# Shaping a minibinder against LSm3

The target is U6 snRNA-associated Sm-like protein LSm3, a subunit of eukaryotic RNA-binding LSm rings. The site lies across its β-strands and neighbouring loops.

Target sequence: MAQVERSSPAAAASTGPSPLGSVTEPFDLIRLSISERVYVKLRGDRELRGTLHAYDGHMNLILGDVEETIYVVDVNDESGSETVRVVKRQSEMLFVRGDSVILVSPPSST

Starting 81-residue binder: NDIEEALKIDPKDFDSPNIKKAFLNIIFGMVAKRWKTASKKQKKSYLDFLKKLKEKFKDNFSKEELKEIDEVIEELEKDLQ

Predicted structure:
């Protein structure tokens, strides 16, 4: 509550919350990533890389210039061997439903 | 083709002003970019898409947002002439 005022320069820094644990909400990370490239992990072994243009409180996203990567594990029934096949798709825009999002990663900070 | 995926979005998912603004800006940019190299048939398809988009989301967009869509449609129709 700012009460209002206004006022004293340095002494007003009372306490910033020391809140290392309080800044890990997904929306804080997403907010910092607007107009930046992001990595999005979706359910079903799917990943997106694209420019984050918007989000909302349901974690719905609008991405631009999107590369979708789908990892398909093929199992050879005869030998039990596993191979990983990679399918890539491109989209100029993608609307991502929030219920499909596992993780959004901002760009590397440097 | 992938632009038409926007017509599959449930209008109820479009309640956020930030989402609607970004959605429209990207759609307009995609259409404008594709328009530069589109055939006449493709240009008509993009106009049809914008009209369907407006109709599907008319209850979710503000009057100002609907006006923006109309202005883009009119501009592209004039250019198609």
């Amino acid at each position: 509550m700012a009460q209002v005022e206004r006022s004293s320069p340095a002494a007003a820094a009372s306490t910033g919350p020391s809140p290392l644990g309080s800044v890990t909400e997904p929306f804080d990370l997403i907010r910092l990533s607007i107009s930046e490239r992001v990595y999005v992990k979706l359910r079903g072994d799917r990943e997106l890389r694209g420019t984050l243009h918007a989000y909302d409180g349901h974690m719905n996203l609008i991405l631009g210039d999107v590369e979708e990567t789908i990892y398909v594990v093929d199992v050879n029934d005869e030998s039990g061997s596993e191979t990983v096949r990679v399918v890539k798709r491109q989209s100029e825009m993608l609307f991502v439903r929030g219920d499909s999002v596992i993780l959004v990663s901002p760009p590397s900070s440097t | 083709n992938d632009i038409e995926e926007a017509l599959k979005i449930d209008p109820k998912d479009f309640d956020s002003p930030n989402i609607k603004k970004a959605f429209l800006n990207i759609i307009f940019g995609m259409v404008a970019k594709r328009w530069k190299t589109a055939s006449k048939k493709q240009k008509k398809s993009y106009l049809d898409f914008l009209k369907k988009l407006k109709e599907k989301f008319k209850d979710n967009f503000s009057k100002e947002e609907l006006k923006e869509i109309d202005e883009v449609i009119e501009e592209l129709e004039k250019d198609l002439q």

On the target, nonpolar I62, M93 and F95 lie among polar or charged residues, including H53, D56, E92 and R97. The binder meets them mainly with helix 3, helped by helices 1 and 2 and nearby loops. All structures and outcomes here are computed predictions, untested by experiment.

Each set of swaps is made in the working design, the best so far, and judged against it. Residues belong to the binder unless marked as the target's.

## The nonpolar strand surface

Problem: What does I9D+D13S+F23Y do to the starting design?

Solution: Predicted binding is reduced. Originally, I9 and D13 touch target F95, D13 pairs with target R97, and F23 covers target I62 and M93. The variant cannot be placed reliably. Burying a new charge or hydroxyl may be costly, but no swap is isolated.

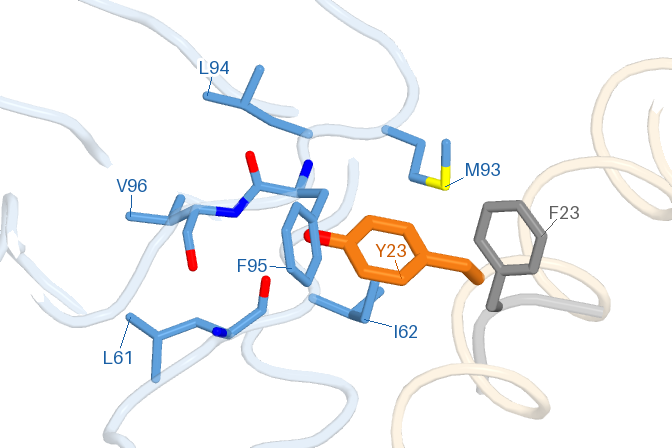
F23Y overlaid on the earlier pose, with the old side chain gray, the new one orange and target residues, including I62, M93 and F95, blue. In every panel, a dashed line is a polar contact in that particular model; the text goes by what most predictions agree on, which may be fewer bonds.

Problem: How does F14Q+I19Q fare in helices 2 and 3?

Solution: It underperforms in silico, with no dependable binding position. F14 normally meets target F95, while I19 nestles among target A54, Y55, D56, N60, L61 and I62. Polar amides probably replace this hydrophobic packing poorly.

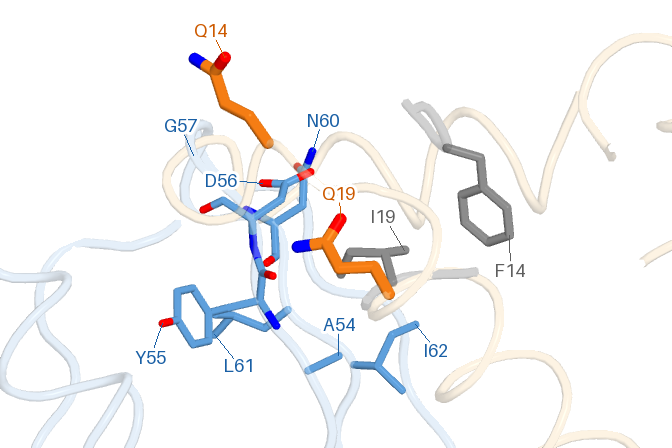
F14Q+I19Q laid onto the earlier pose near target Y55, D56 and I62.

Problem: What follows from I26L+M30V in helix 3?

Solution: The pair is predicted to improve binding and enters the working design. L26 keeps isoleucine's contacts with target H53 and M93, while the shorter V30 retains target E92 but loses M93. The contacts alone do not explain the gain.

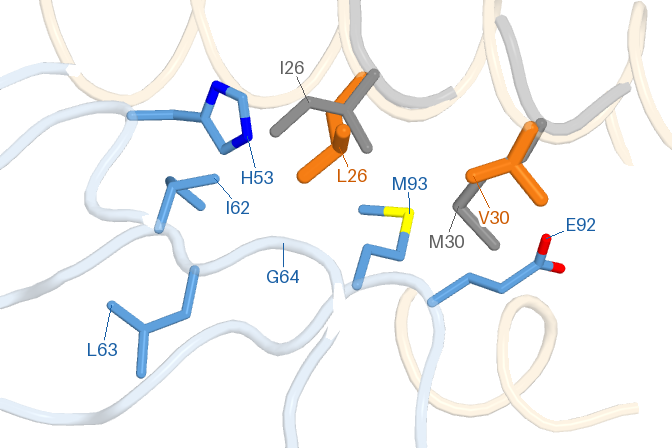
I26L+M30V beside target H53, E92 and M93.

## The acidic edges

Problem: Does I3R+S16D help or hurt?

Solution: It is predicted to impair binding, and its placement is uncertain. I3 in helix 1 has no steady partner, whereas loop residue S16 rests against target D56. An aspartate there could repel that acid, though R3 may also contribute.

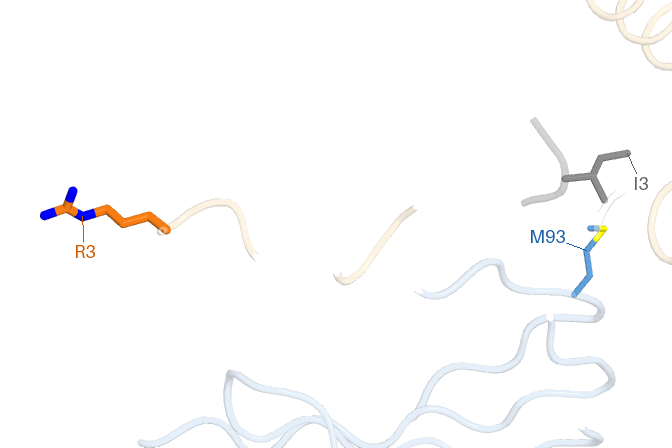
I3R superimposed on the earlier pose near target M93.

Problem: What happens with K20R+A32K+K33R in helix 3?

Solution: This design outperforms in silico, and all three swaps are kept. R33 preserves lysine's salt bridge to target E92, and positions 20 and 32 make no lasting contact before or after. Extra positive charge may suit this acidic edge, but no new contact accounts for the result.

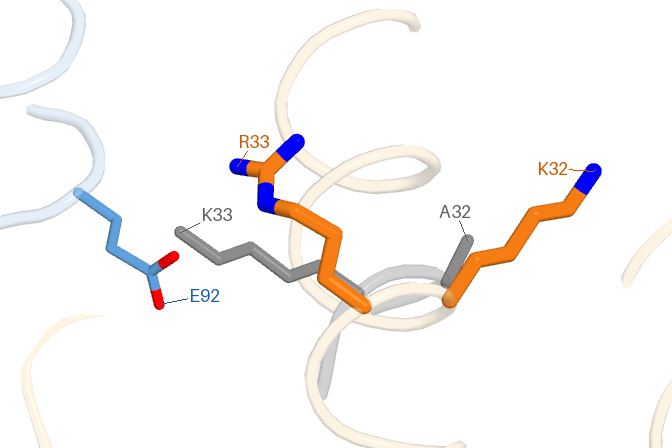
A32K+K33R with target E92.

## Helix 3 and the target's M93

Problem: How does L26M+I27V+R34H compare?

Solution: Predicted binding is greatly reduced, leaving no trustworthy pose. In the working design, L26 touches target H53, I62 and M93, I27 touches target M93, and R34 pairs with target E92. Shorter, mostly neutral histidine probably cannot sustain that salt bridge, and packing may suffer too.

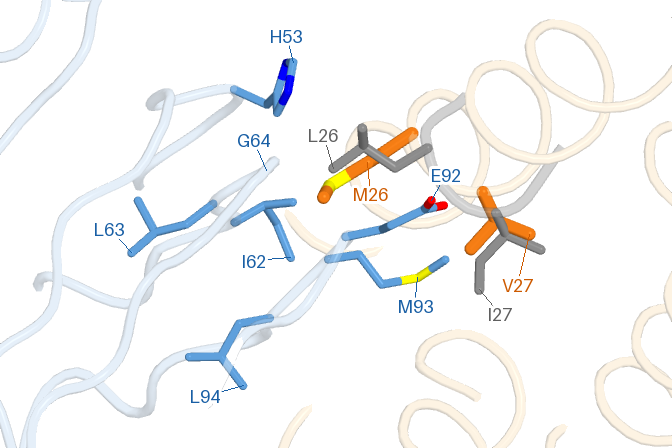
L26M+I27V near target H53, I62 and M93.

Problem: And I3L+L26Q+I27A?

Solution: Predicted binding is improved, making this the working design. Q26 gives up target I62 but stays against H53 and M93, and its amide hydrogen-bonds to that histidine. The smaller A27 still reaches target M93, which L3 now grazes. The hydrogen bond may help, although the swaps cannot be separated.

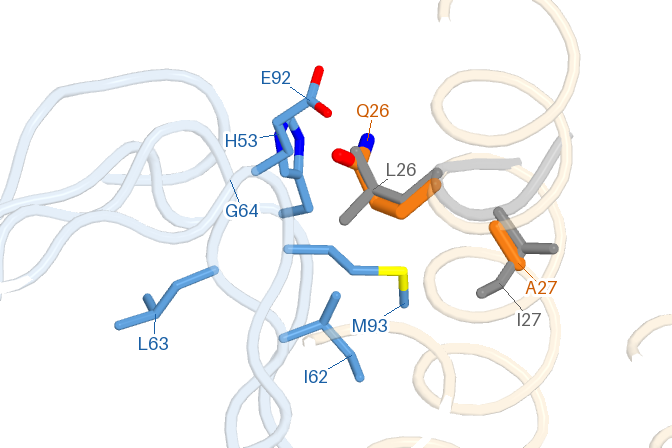
L26Q+I27A beside target H53 and M93.

Problem: What is the effect of F23L+V30L+R34E?

Solution: The design underperforms badly in silico and cannot be positioned with confidence. Leucine replaces the ring covering target I62 and M93, and position 30 grows beside target E92 and M93. The charge reversal at 34 plausibly turns attraction to target E92 into repulsion.

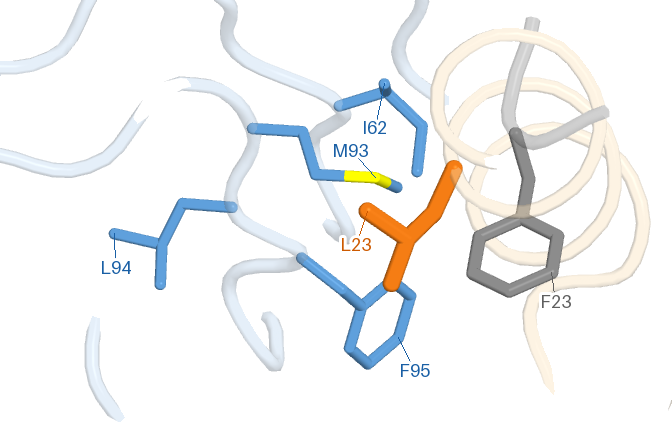
F23L overlaid on the earlier pose by target I62, M93 and F95.

## From the target's F95 to its H53

Problem: Where does D13F+A22E+V30I lead?

Solution: It is predicted to impair binding severely. F13 keeps target F95 and adds N60, but loses the salt bridge to target R97. E22 stays on target H53 while trading I62 for A54, and I30 keeps valine's partners. Elsewhere, I19, F23 and A27 lose target L61, I62 and M93, respectively, suggesting that added bulk unseats helix 3.

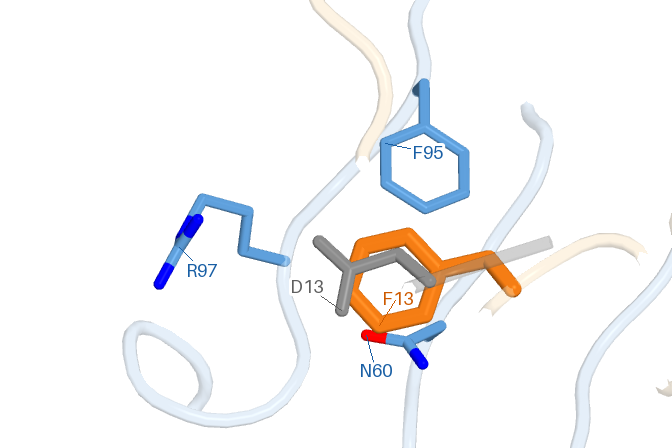
D13F among target N60, F95 and R97.

Problem: What about D13Y+A22M+Q26E?

Solution: Predicted binding is sharply reduced, with no reliable structure to inspect. A22 normally sits against target H53 and I62, where methionine may not fit. Y13 also gives up the charge that pairs with target R97, and E26 replaces the amide bonded to target H53.

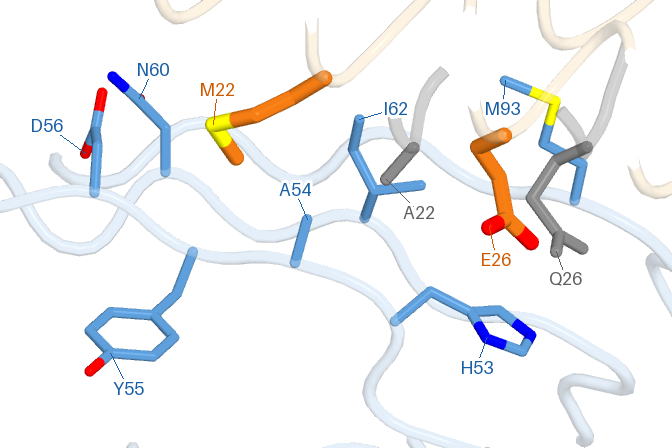
A22M+Q26E near target H53, A54, I62 and M93.

Problem: How does the binder respond to D2N+S16K+F23M?

Solution: It underperforms heavily in silico, and its placement is unresolved. D2 hydrogen-bonds to the backbone of target E92, close to that residue's negative charge, and S16 borders target D56. Both swaps look electrostatically sensible, so losing the F23 ring over target I62 and M93 is a plausible, unproven cause.

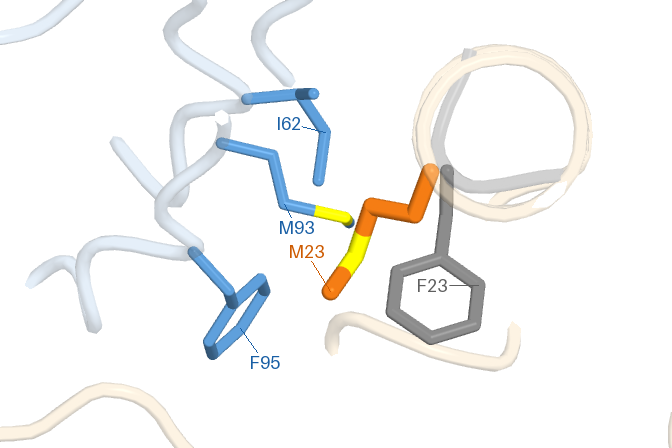
F23M laid onto the earlier pose beside target I62, M93 and F95.

Problem: What comes of I9V+D13Y?

Solution: Predicted binding is reduced. Loop residue V9 still meets target F95. Y13 lies against target N60, F95 and R97, exchanging the salt bridge to that arginine for a hydrogen bond. V30 loses target M93, but these changes offer no clear cause.

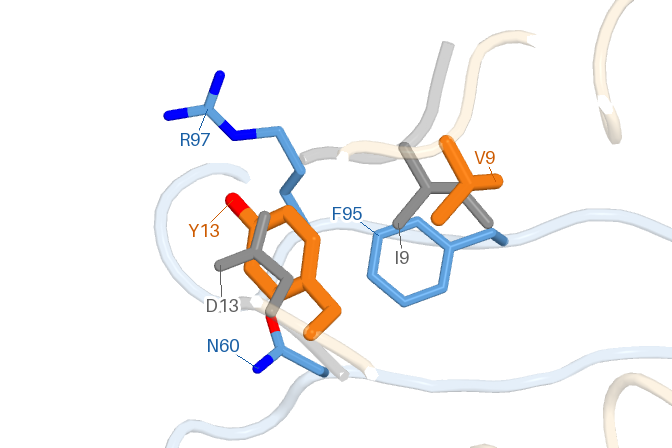
I9V+D13Y with target N60, F95 and R97.

Problem: Which way does S16A+A22I+R33K move the prediction?

Solution: It is predicted to impair binding greatly, and no convincing pose emerges. Lysine at 33 pairs with target E92 in earlier designs, so suspicion falls on the hydroxyl removed beside target D56, or on branched I22 crowding target H53 and I62.

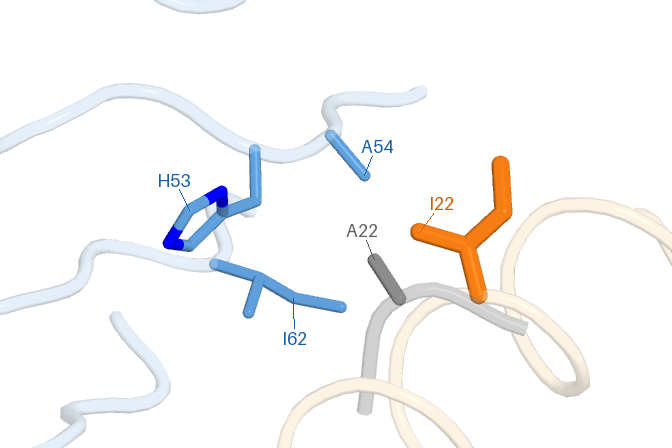
A22I beside target H53, A54 and I62.

## Along helix 3

Problem: How does I19V+Q26A+R34Q perform?

Solution: It underperforms by a wide margin in silico. V19 gains target F95 but loses A54, N60 and L61. A26 lets go of target H53, retaining only M93, and neutral Q34 merely brushes target E92. The helix appears to lose its grip at several points.

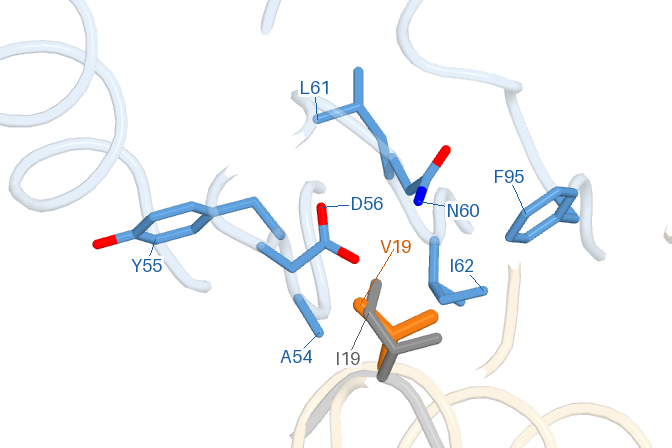
I19V amid target Y55, D56, I62 and F95.

Problem: What does I19L+Q26I change?

Solution: Predicted binding is reduced. L19 keeps all of isoleucine's partners, while I26 touches target H53 and M93 without the hydrogen bond. Either that loss or the altered branching could matter, since the same neighbours do not guarantee the same fit.

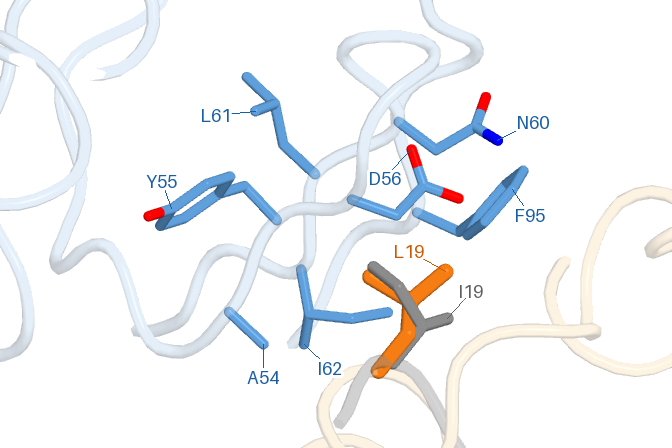
I19L amid target A54, Y55, D56 and I62.

Problem: What results from D13E+N18W+Q26D?

Solution: These swaps are predicted to impair binding strongly, leaving the pose uncertain. N18 hydrogen-bonds to the backbone of target Y55, which bulky tryptophan may prevent. D26 may fall short of target H53, while E13 keeps its charge but lengthens the side chain facing target R97.

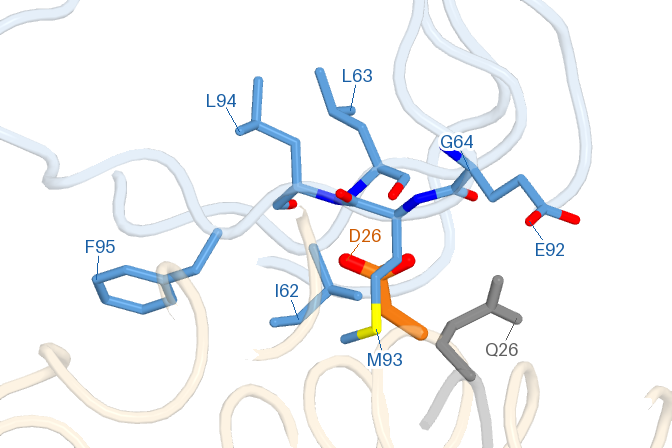
Q26D superimposed on the earlier pose near target I62, G64 and M93.

## The flanks of the site

Problem: How does I9V+D13Y+E64K measure up?

Solution: Predicted binding is essentially unchanged, so the working design stays. V9 keeps target F95, and Y13 again meets target N60, F95 and R97, with a hydrogen bond replacing the salt bridge. A6 gains target M93, and I19 gains target F95. Only E64K distinguishes this from I9V+D13Y, yet that helix 5 position has no steady target contact, so any benefit is presumably indirect.

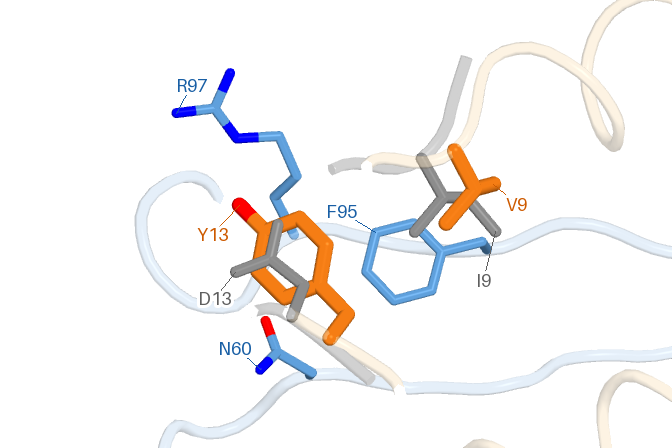
I9V+D13Y beside target N60, F95 and R97.

Problem: What does V30I+R34A bring?

Solution: Predicted binding is much reduced. I30 still touches target E92 and M93, but A34 loses the salt bridge to target E92, and A27 slips off target M93. Every design replacing R34 has fared poorly, which points to the missing charge pair.

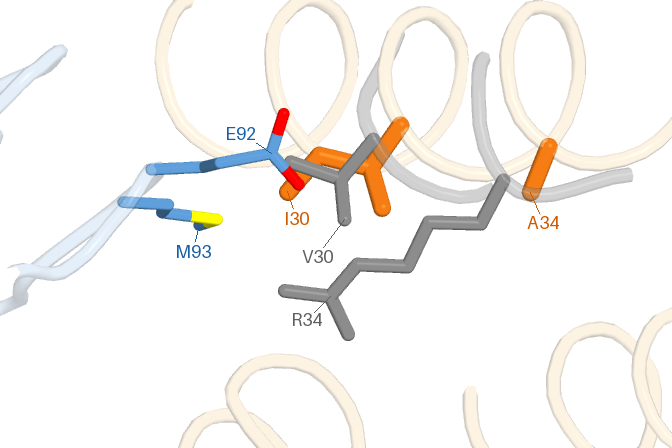
V30I+R34A with target E92 and M93.

Problem: How does D13Y+Q26L+G29K turn out?

Solution: It outperforms in silico and becomes the working design. Y13 spreads over target N60, F95 and R97 without a salt bridge. L26 forgoes the hydrogen bond but touches target H53, G64 and M93, and K29 newly skims target H53. L3 and A6 settle onto target M93 as V30 leaves it, and I19 reaches target F95. Broader packing may outweigh the lost polar bonds, though no single swap earns the credit.

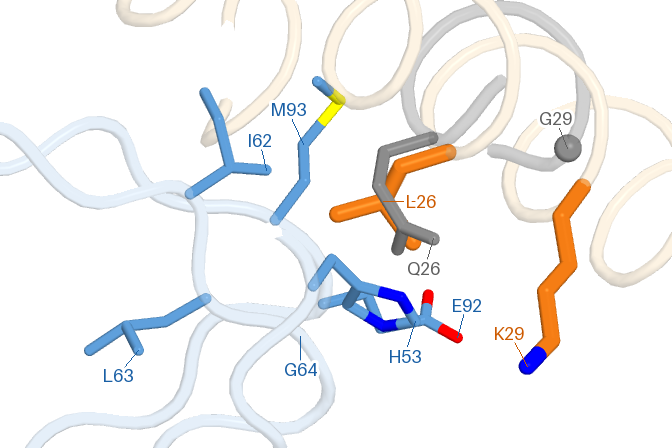
Q26L+G29K near target H53, G64 and M93.

## The whole interface

This last design is the best overall and far outperforms the start in silico. It carries I3L+D13Y+K20R+I26L+I27A+G29K+M30V+A32K+K33R.

Final sequence: NDLEEALKIDPKYFDSPNIRKAFLNLAFKVVKRRWKTASKKQKKSYLDFLKKLKEKFKDNFSKEELKEIDEVIEELEKDLQ

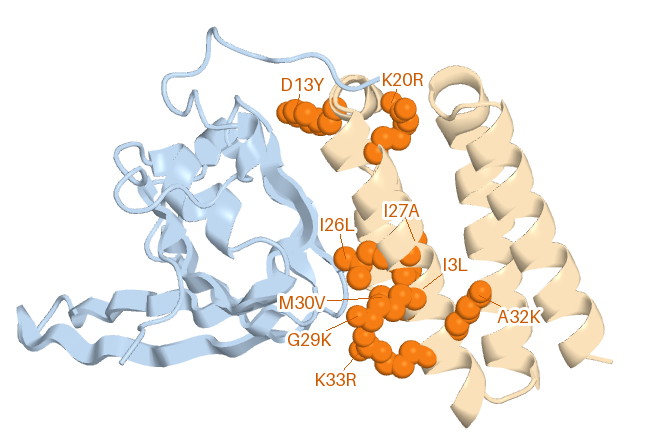
The final complex, with the target pale blue, the binder pale orange and side chains that differ from the start as orange spheres.

The predictions favor a hydrophobic centre: isoleucine at 19 among target A54 to D56 and N60 to I62, phenylalanine at 23 over target I62 and M93, and a small alanine at 22. Leucine or glutamine at 26 suits target H53. Around this centre, L3, A6 and A27 gather on target M93, while I9 and Y13 cover target F95, although tyrosine accompanies a gain in only one combination.

At the acidic edges, they favor serine at 16 beside target D56, compact valine at 30, and positive side chains at 33 and 34. Both arginines pair with target E92, and R33 also reaches target D65.

Because the swaps come in groups, the cautions are inferences. The predictions argue against enlarging A22, replacing I19, F23 or R34, and placing acids at 9, 16 or 26.